Side-chain replacements in a minibinder against a RimL-family acetyltransferase

Target, a RimL-family acetyltransferase: MPGPTFQSGERVSLRPVEEDDLDAFARARSDPDLRVPLCLDTQQNREALEEFHEETISGGDGRWFVVSADEATVGAVMFPDLREGDGVADLAYWILPEHQGEGFGREAVSLLLEYGFEELRLHRVRADCLATNDASRGLLESLGFSREGRFREAVFQNGTYVDTLRYGLLESEWRDR

Starting binder: GFPVNETVLIEPHEFLYFIGIKEPEELLEKNPRVEVLILEIDGDIADVDIKVFVGDKVVEKKTGEMRLEILMEYVKQ

A model of the two together, with the target as the first chain:
């Protein structure tokens, strides 16, 4: 049963992650178009996903949301590593492949950033992506993130080692947009 | 300027997250020491060699580049 809407945008809404949403998370870990760019190299069974939901999503320090469009689950956005004492969060997100290319990711991340800066009082949001992940680079840059670092040959992808990029966004930069 | 070819000591708490350490909280519990060797500075970009120690053992290494102003946020006082 889907949870109540937490935040609404023009085409997408953010909702809490409920047990019935775990099929979407299982899909993100099994679909090559998602798991390879996200570096998710281990399939989890249903029992492991239920533990992940209980201990990490619900019980952890992060903030996790399902992205809905037209009453369908289209992806997820989250701050998996929220460090409230420092006012810093890491951003992660994914959109299911059949829903990509429609701007849902950018809108969903915008809603999460609004929540993070306005309600969580974050000073800084950080994100990383593979240097080869043009979609994520474009999305982050379109939202005003700046590249803060590049680490050489940090992950193995499709038979080669690739660089990772580190992006950051300050609360003042978000406000001045 | 800046201390090219010198090692700077880094406050590890947020820096381990920044450089993409896989499980930074577990490493932080071991009281790590983070050393950054600045190899070159070109404008506002530092070319860096990063080592993370637990005791005398190097447990993580990273190389790359980062904005100098970001690096300086982490330098120990």
């Amino acid at each position: 049963m889907p949870g109540p809407t937490f935040q609404s945008g023009e085409r997408v809404s953010l909702r809490p992650v409920e047990e019935d949403d775990l099929d979407a998370f299982a899909r993100a870990r099994s679909d090559p178009d998602l798991r390879v760019p996200l570096c998710l190299d281990t399939q989890q069974n249903r029992e492991a996903l239920e533990e992940f939901h209980e201990e990490t999503i619900s019980g952890g320090d992060g903030r996790w949301f399902v992205v809905s469009a037209d009453e369908a689950t289209v992806g997820a956005v989250m701050f998996p590593d929220l460090r409230e004492g420092d006012g810093v969060a890491d951003l992660a997100y994914w959109i299911l492949p059949e829903h990509q290319g429609e701007g849902f990711g950018r809108e969903a991340v915008s809603l999460l950033l609004e929540y993070g800066f306005e309600e969580l009082r974050l000073h800084r949001v950080r994100a990383d992506c593979l240097a080869t992940n043009d979609a994520s680079r474009g999305l982050l840059e379109s939202l005003g993130f700046s590249r803060e670092g590049r680490f050489r040959e940090a992950v193995f992808q499709n038979g080669t080692y690739v660089d990772t990029l580190r992006y950051g966004l300050l609360e003042s930069e978000w406000r001045d947009r | 300027g800046f201390p090219v070819n010198e090692t700077v000591l880094i406050e590890p708490h947020e820096f381990l997250y920044f450089i993409g350490i896989k499980e930074p909280e577990e490493l932080l519990e071991k009281n790590p020491r983070v050393e950054v060797l600045i190899l070159e500075i070109d404008g506002d970009i530092a070319d860096v060699d990063i080592k993370v120690f637990v005791g005398d053992k190097v447990v993580e290494k990273k190389t790359g580049e980062m904005r100098l102003e970001i690096l300086m946020e982490y330098v120990k006082q």

All structures and outcomes described here are computed predictions, not experimental measurements.

1. Is predicted binding worse or better with T63Y in the starting binder, the initial template? Result: Worse. Thr63, on binder strand 4, pairs backbone to backbone with target Arg152. Tyrosine keeps that hydrogen bond and also rests against the arginine, so the contacts do not explain the loss. The template keeps Thr63.

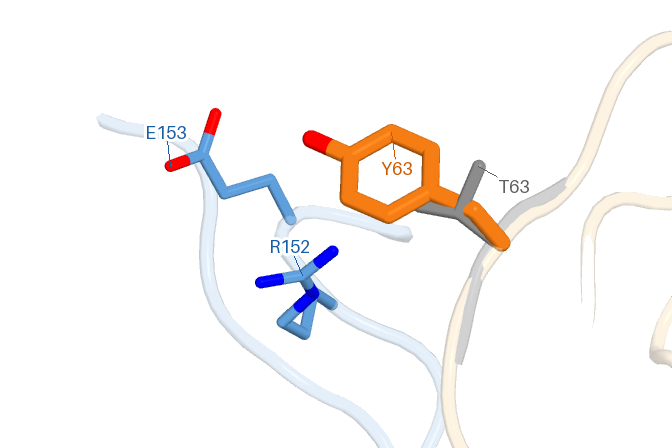
T63Y beside target Arg152 and Glu153, with the old side chain gray, the new one orange and target residues blue. Each close-up shows one of several predicted models, with close polar atoms joined by dashes; the text goes by what most predictions agree on, which may be fewer bonds.

2. If E25K were made, would you expect a stronger or weaker binder? Result: Stronger, as modelled. Glu25, on binder helix 2, sits near the similarly negative target Asp81. Lysine removes that pairing and forms a salt bridge with target Asp61, while binder Ile50 gains contact with target Phe151. Trading repulsion for attraction probably accounts for the gain. This variant becomes the template.

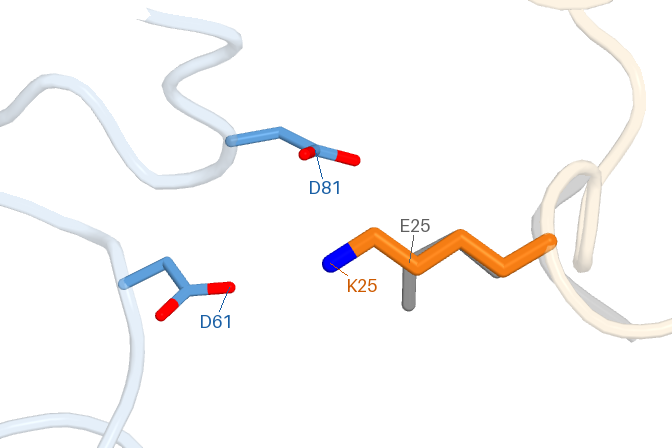
E25K with target Asp61 and Asp81.

3. Up, down or flat: how does Y74F affect predicted binding? Result: Up. Tyr74, on binder helix 3, hydrogen-bonds to target Arg126, whereas phenylalanine, lacking the hydroxyl, only grazes it. Binder Met66 now meets target Phe151, and a backbone hydrogen bond to target Arg166 shifts from binder Ile19 to Tyr17. The hydroxyl appears dispensable, and the benefit may come from this resettling. Y74F is carried forward.

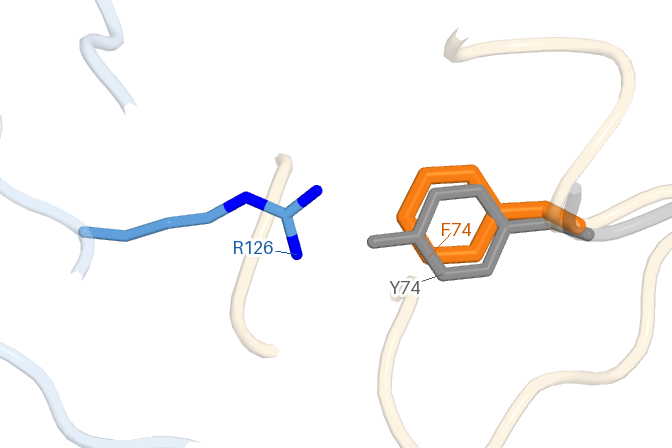
Y74F next to target Arg126.

4. Is computed binding worse or better with F18Q? Result: Worse. Phe18, on binder helix 1, nestles against target Arg126, Glu148, Phe151 and Arg166. Glutamine hydrogen-bonds to the first two but retains packing only with Arg126, and the bridge from binder Lys25 to target Asp61 also disappears. Polar bonds seem a poor exchange for the broad contact of an aromatic ring. Phe18 stays.

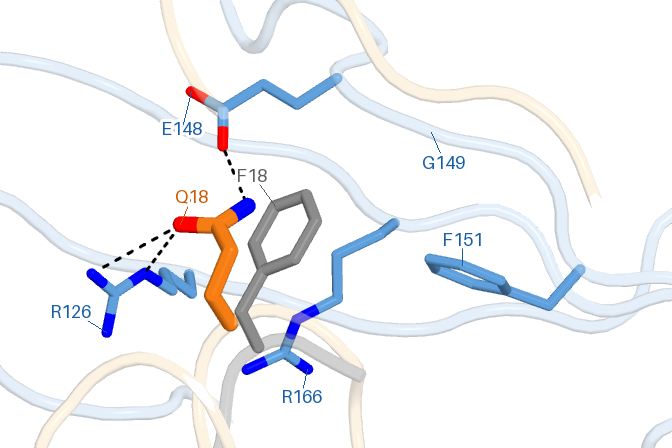
F18Q among target Arg126, Glu148, Gly149, Phe151 and Arg166.

5. Would you expect E26K to give a stronger or weaker binder? Result: Neither; the prediction is comparable to before. Position 26, on binder helix 2, makes no lasting target contact with either side chain, which may be why reversing its charge matters little. A salt bridge appears between binder Glu14 and target Arg126 without evident benefit. The template is unchanged.

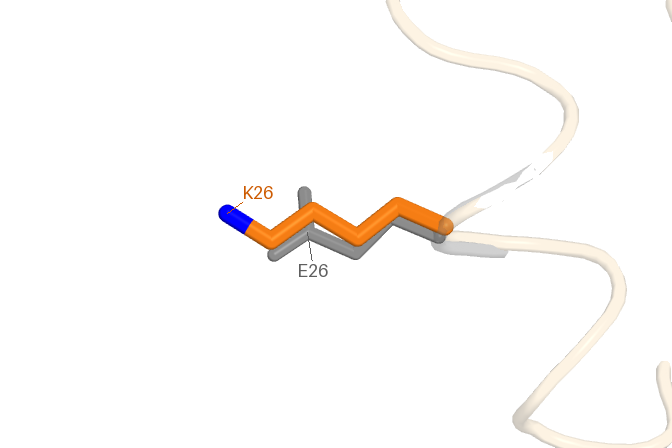
E26K, with no target residue near enough to draw.

6. Up, down or flat: how do H13R, K57E and E69D together affect predicted binding? Result: Up. In a binder loop, His13 hydrogen-bonds to target Asp86, and arginine turns this into a salt bridge. Binder positions 57, on strand 4, and 69, on helix 3, have no persistent target contact before or after. Because the replacements arrive together, none can take the credit alone. All three enter the template.

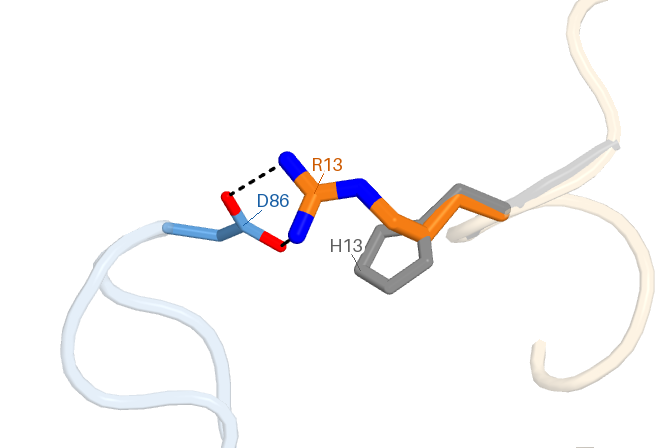
H13R beside target Asp86.

7. Is modelled binding worse or better with F18D? Result: Far worse. Aspartate forms a salt bridge with target Arg126 but gives up the ring's packing against target Glu148, Phe151 and Arg166. It also puts a negative charge beside Glu148. Repulsion on top of lost packing plausibly explains why the penalty is larger than with neutral glutamine. The template keeps Phe18.

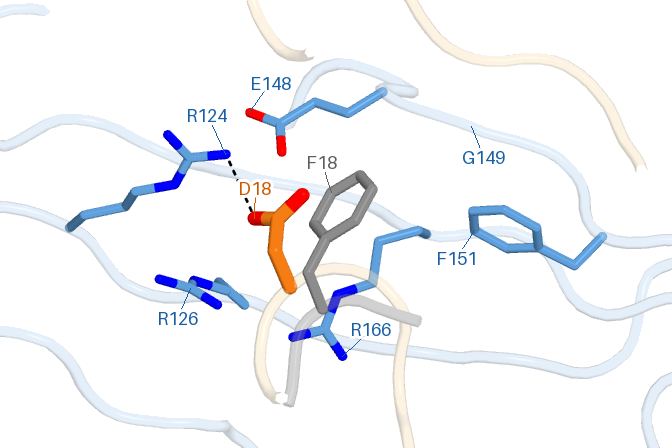
F18D among target Arg124, Arg126, Glu148, Phe151 and Arg166.

8. If V48D were made, would the predicted binder be stronger or weaker? Result: Much weaker. Val48, on binder strand 3, has no regular contact with the target. The aspartate variant cannot be placed reliably on the target, so its contacts are unknown. One possibility is that a charge at this hydrophobic position disrupts the binder's own fold. Val48 is retained.

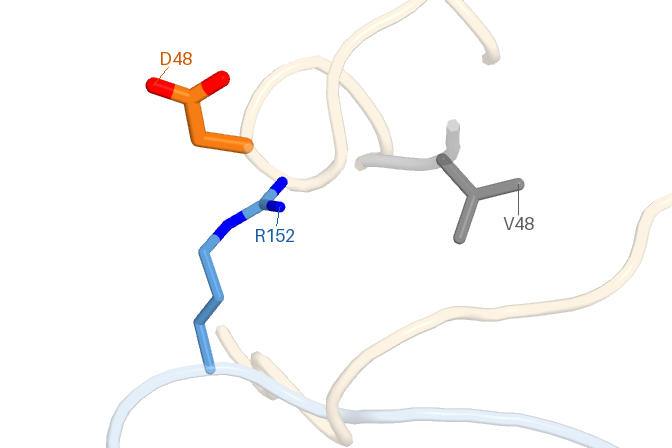
V48D laid onto the template's pose, with target Arg152.

9. Up, down or flat: where does V54L take computed binding? Result: Flat. Neither valine nor leucine at this position on binder strand 3 steadily engages the target. A slightly larger hydrophobic side chain appears to be tolerated, but the replacement is not adopted.

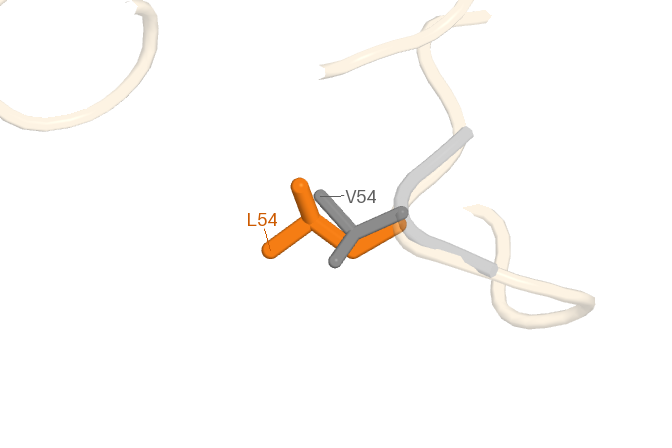
V54L, with no target residue within drawing range.

10. Is predicted binding worse or better with R13E? Result: Neither; essentially unchanged. The binder loop loses its salt bridge to target Asp86 and places a like charge there instead. The contacts would suggest a penalty, yet none emerges. This casts doubt on that bridge as the source of the gain in variant 6. Arg13 remains in the template.

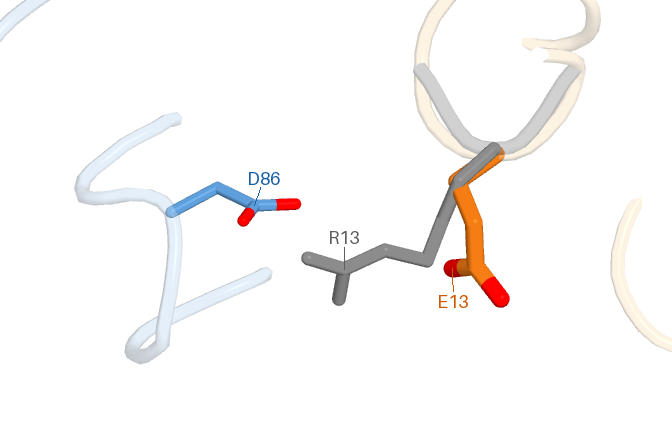
R13E beside target Asp86.

11. Would you expect a stronger or weaker binder from F18W? Result: Weaker, by prediction. Tryptophan keeps the packing partners of binder Phe18, reaches target Gly149 and hydrogen-bonds to target Glu148. Nearby, binder Lys62 replaces Met66 against target Phe151, and binder Thr63 loses a hydrogen bond to target Arg152. The larger ring may unsettle strand 4, suggesting that fit matters as well as aromatic character. Phe18 stays.

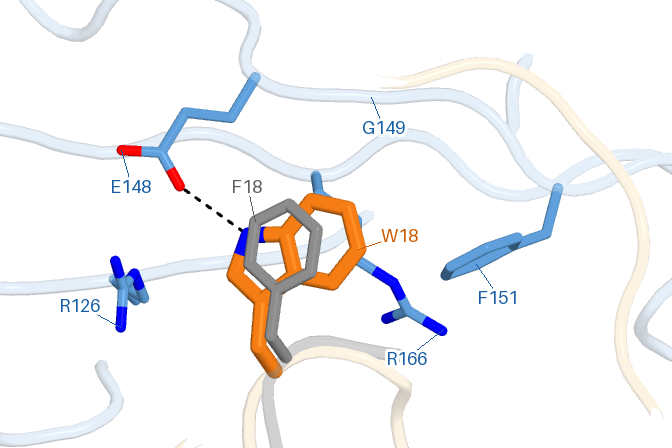
F18W among target Arg126, Glu148, Gly149, Phe151 and Arg166.

12. Up, down or flat: how does R13K affect modelled binding? Result: Flat. Lysine preserves the positive charge and the salt bridge to target Asp86. Since glutamate also performs comparably, this binder loop position seems largely indifferent to the sign of its charge. The template keeps arginine.

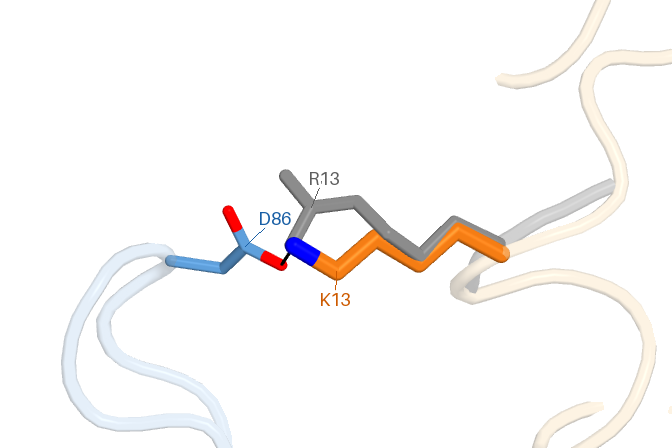
R13K beside target Asp86.

13. Is computed binding worse or better with E73R? Result: Worse. Glu73, on binder helix 3, forms a salt bridge with target Arg124, and the replacement sets two positive charges side by side. Binder Phe18 also loses its packing against target Arg126, as does binder Met66 against target Phe151. Turning attraction into repulsion is the likely cause. Glu73 is retained.

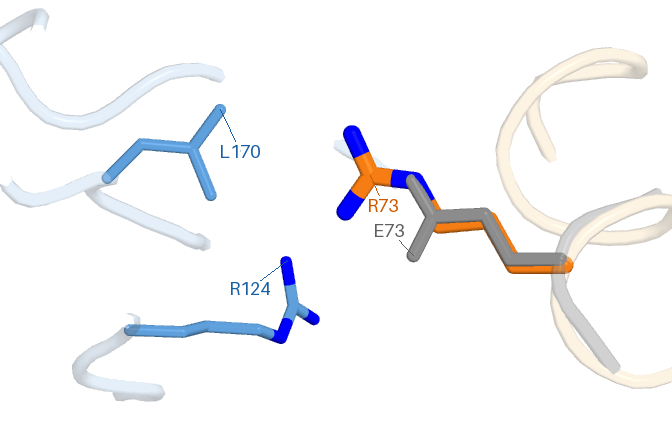
E73R with target Arg124 and Leu170.

14. If Y17A were made, would you predict a stronger or weaker binder? Result: Weaker, as computed. Tyr17, on binder helix 1, lies against target Asp81 and Arg83 and makes a backbone hydrogen bond to target Arg166. Alanine merely brushes Arg166, and binder Glu14 loses contact with target Val88. A methyl group is probably too small to cover the surface that the ring occupies. Tyr17 stays.

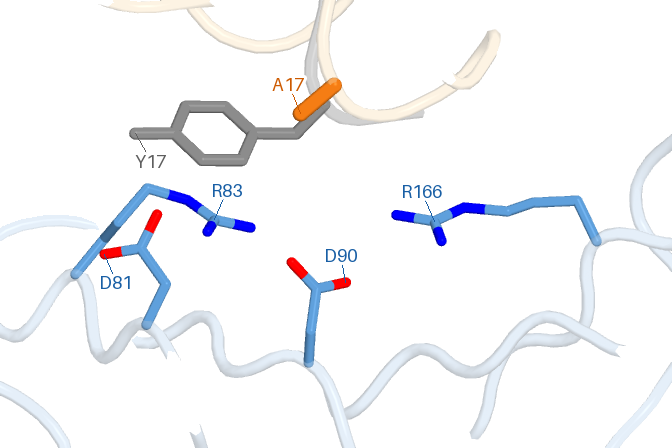
Y17A with target Asp81, Arg83, Asp90 and Arg166.

15. Up, down or flat: what does T63D do to predicted binding? Result: Flat. Aspartate preserves the backbone pairing with target Arg152 and exchanges threonine's additional hydrogen bond for packing and a salt bridge. Binder Asp47 also bridges to that arginine, while binder Ile50 parts from target Phe151. The gains and losses may cancel. The template keeps Thr63.

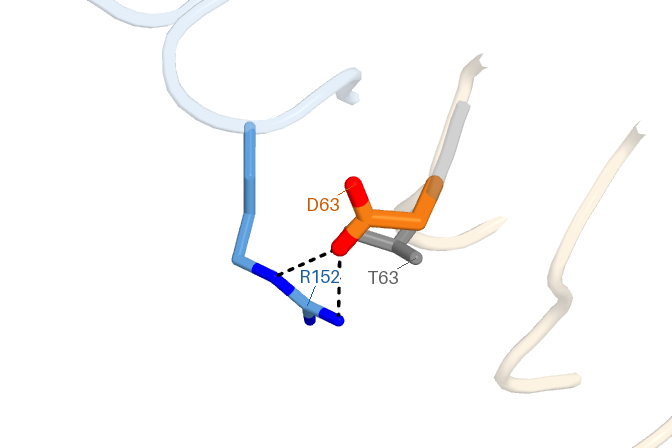
T63D beside target Arg152.

16. Is modelled binding worse or better with I70Y? Result: Far worse. Ile70, on binder helix 3, sits against target Glu148, and tyrosine touches target Arg124 as well. Binder Met66 loses target Phe151, and the backbone bond to target Arg166 moves from binder Tyr17 to Ile19, although binder Glu14 gains bonds to target Arg126. The bulky ring may shift the interface, but the contacts do not fully explain so large a loss. Ile70 stays.

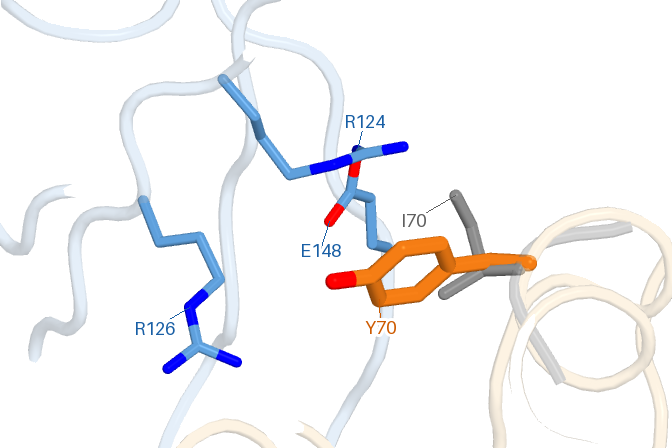
I70Y with target Arg124, Arg126 and Glu148.

The best design overall is variant 6, which carries H13R, E25K, K57E, E69D and Y74F. It is predicted to bind far better than the starting binder, and its interface is modelled with confidence.

Final binder: GFPVNETVLIEPREFLYFIGIKEPKELLEKNPRVEVLILEIDGDIADVDIKVFVGDEVVEKKTGEMRLDILMEFVKQ

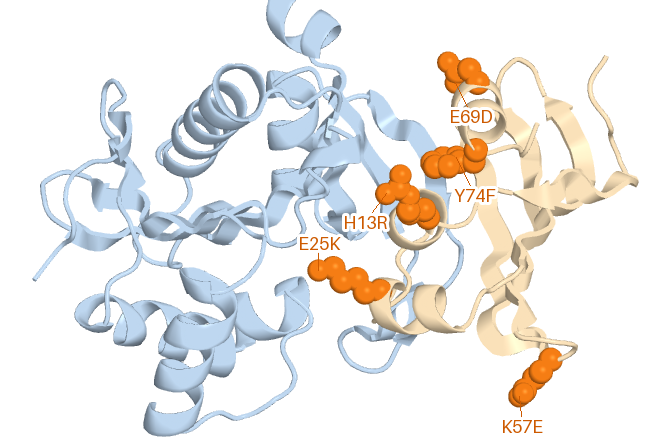
The final complex, with the target pale blue, the binder pale orange and side chains that differ from the start as orange spheres.

What does this target want from a binder? The predictions favor designs in which binder positions 63, 65 and 67 pair through their backbones with target Arg152, Arg150 and Glu148, while helix 1 supplies aromatic packing. Phenylalanine is preferred at binder position 18 over glutamine, aspartate and tryptophan, and tyrosine at 17 over alanine. Binder Ile19, Ile50 and Met66 add hydrophobic contact around target Phe151. On binder helix 3, the predictions favor isoleucine at 70 and phenylalanine at 74, each over tyrosine.

They also favor a positive side chain at binder position 25, near target Asp61 and Asp81, and a negative one at 73, facing target Arg124. Binder positions 13 and 26 accept either charge. The replacements to avoid most are aspartate at binder position 18 or 48 and tyrosine at 70. Extra contact alone is a poor guide, since larger rings at binder positions 18, 63 and 70 each touch more of the target yet lower predicted binding.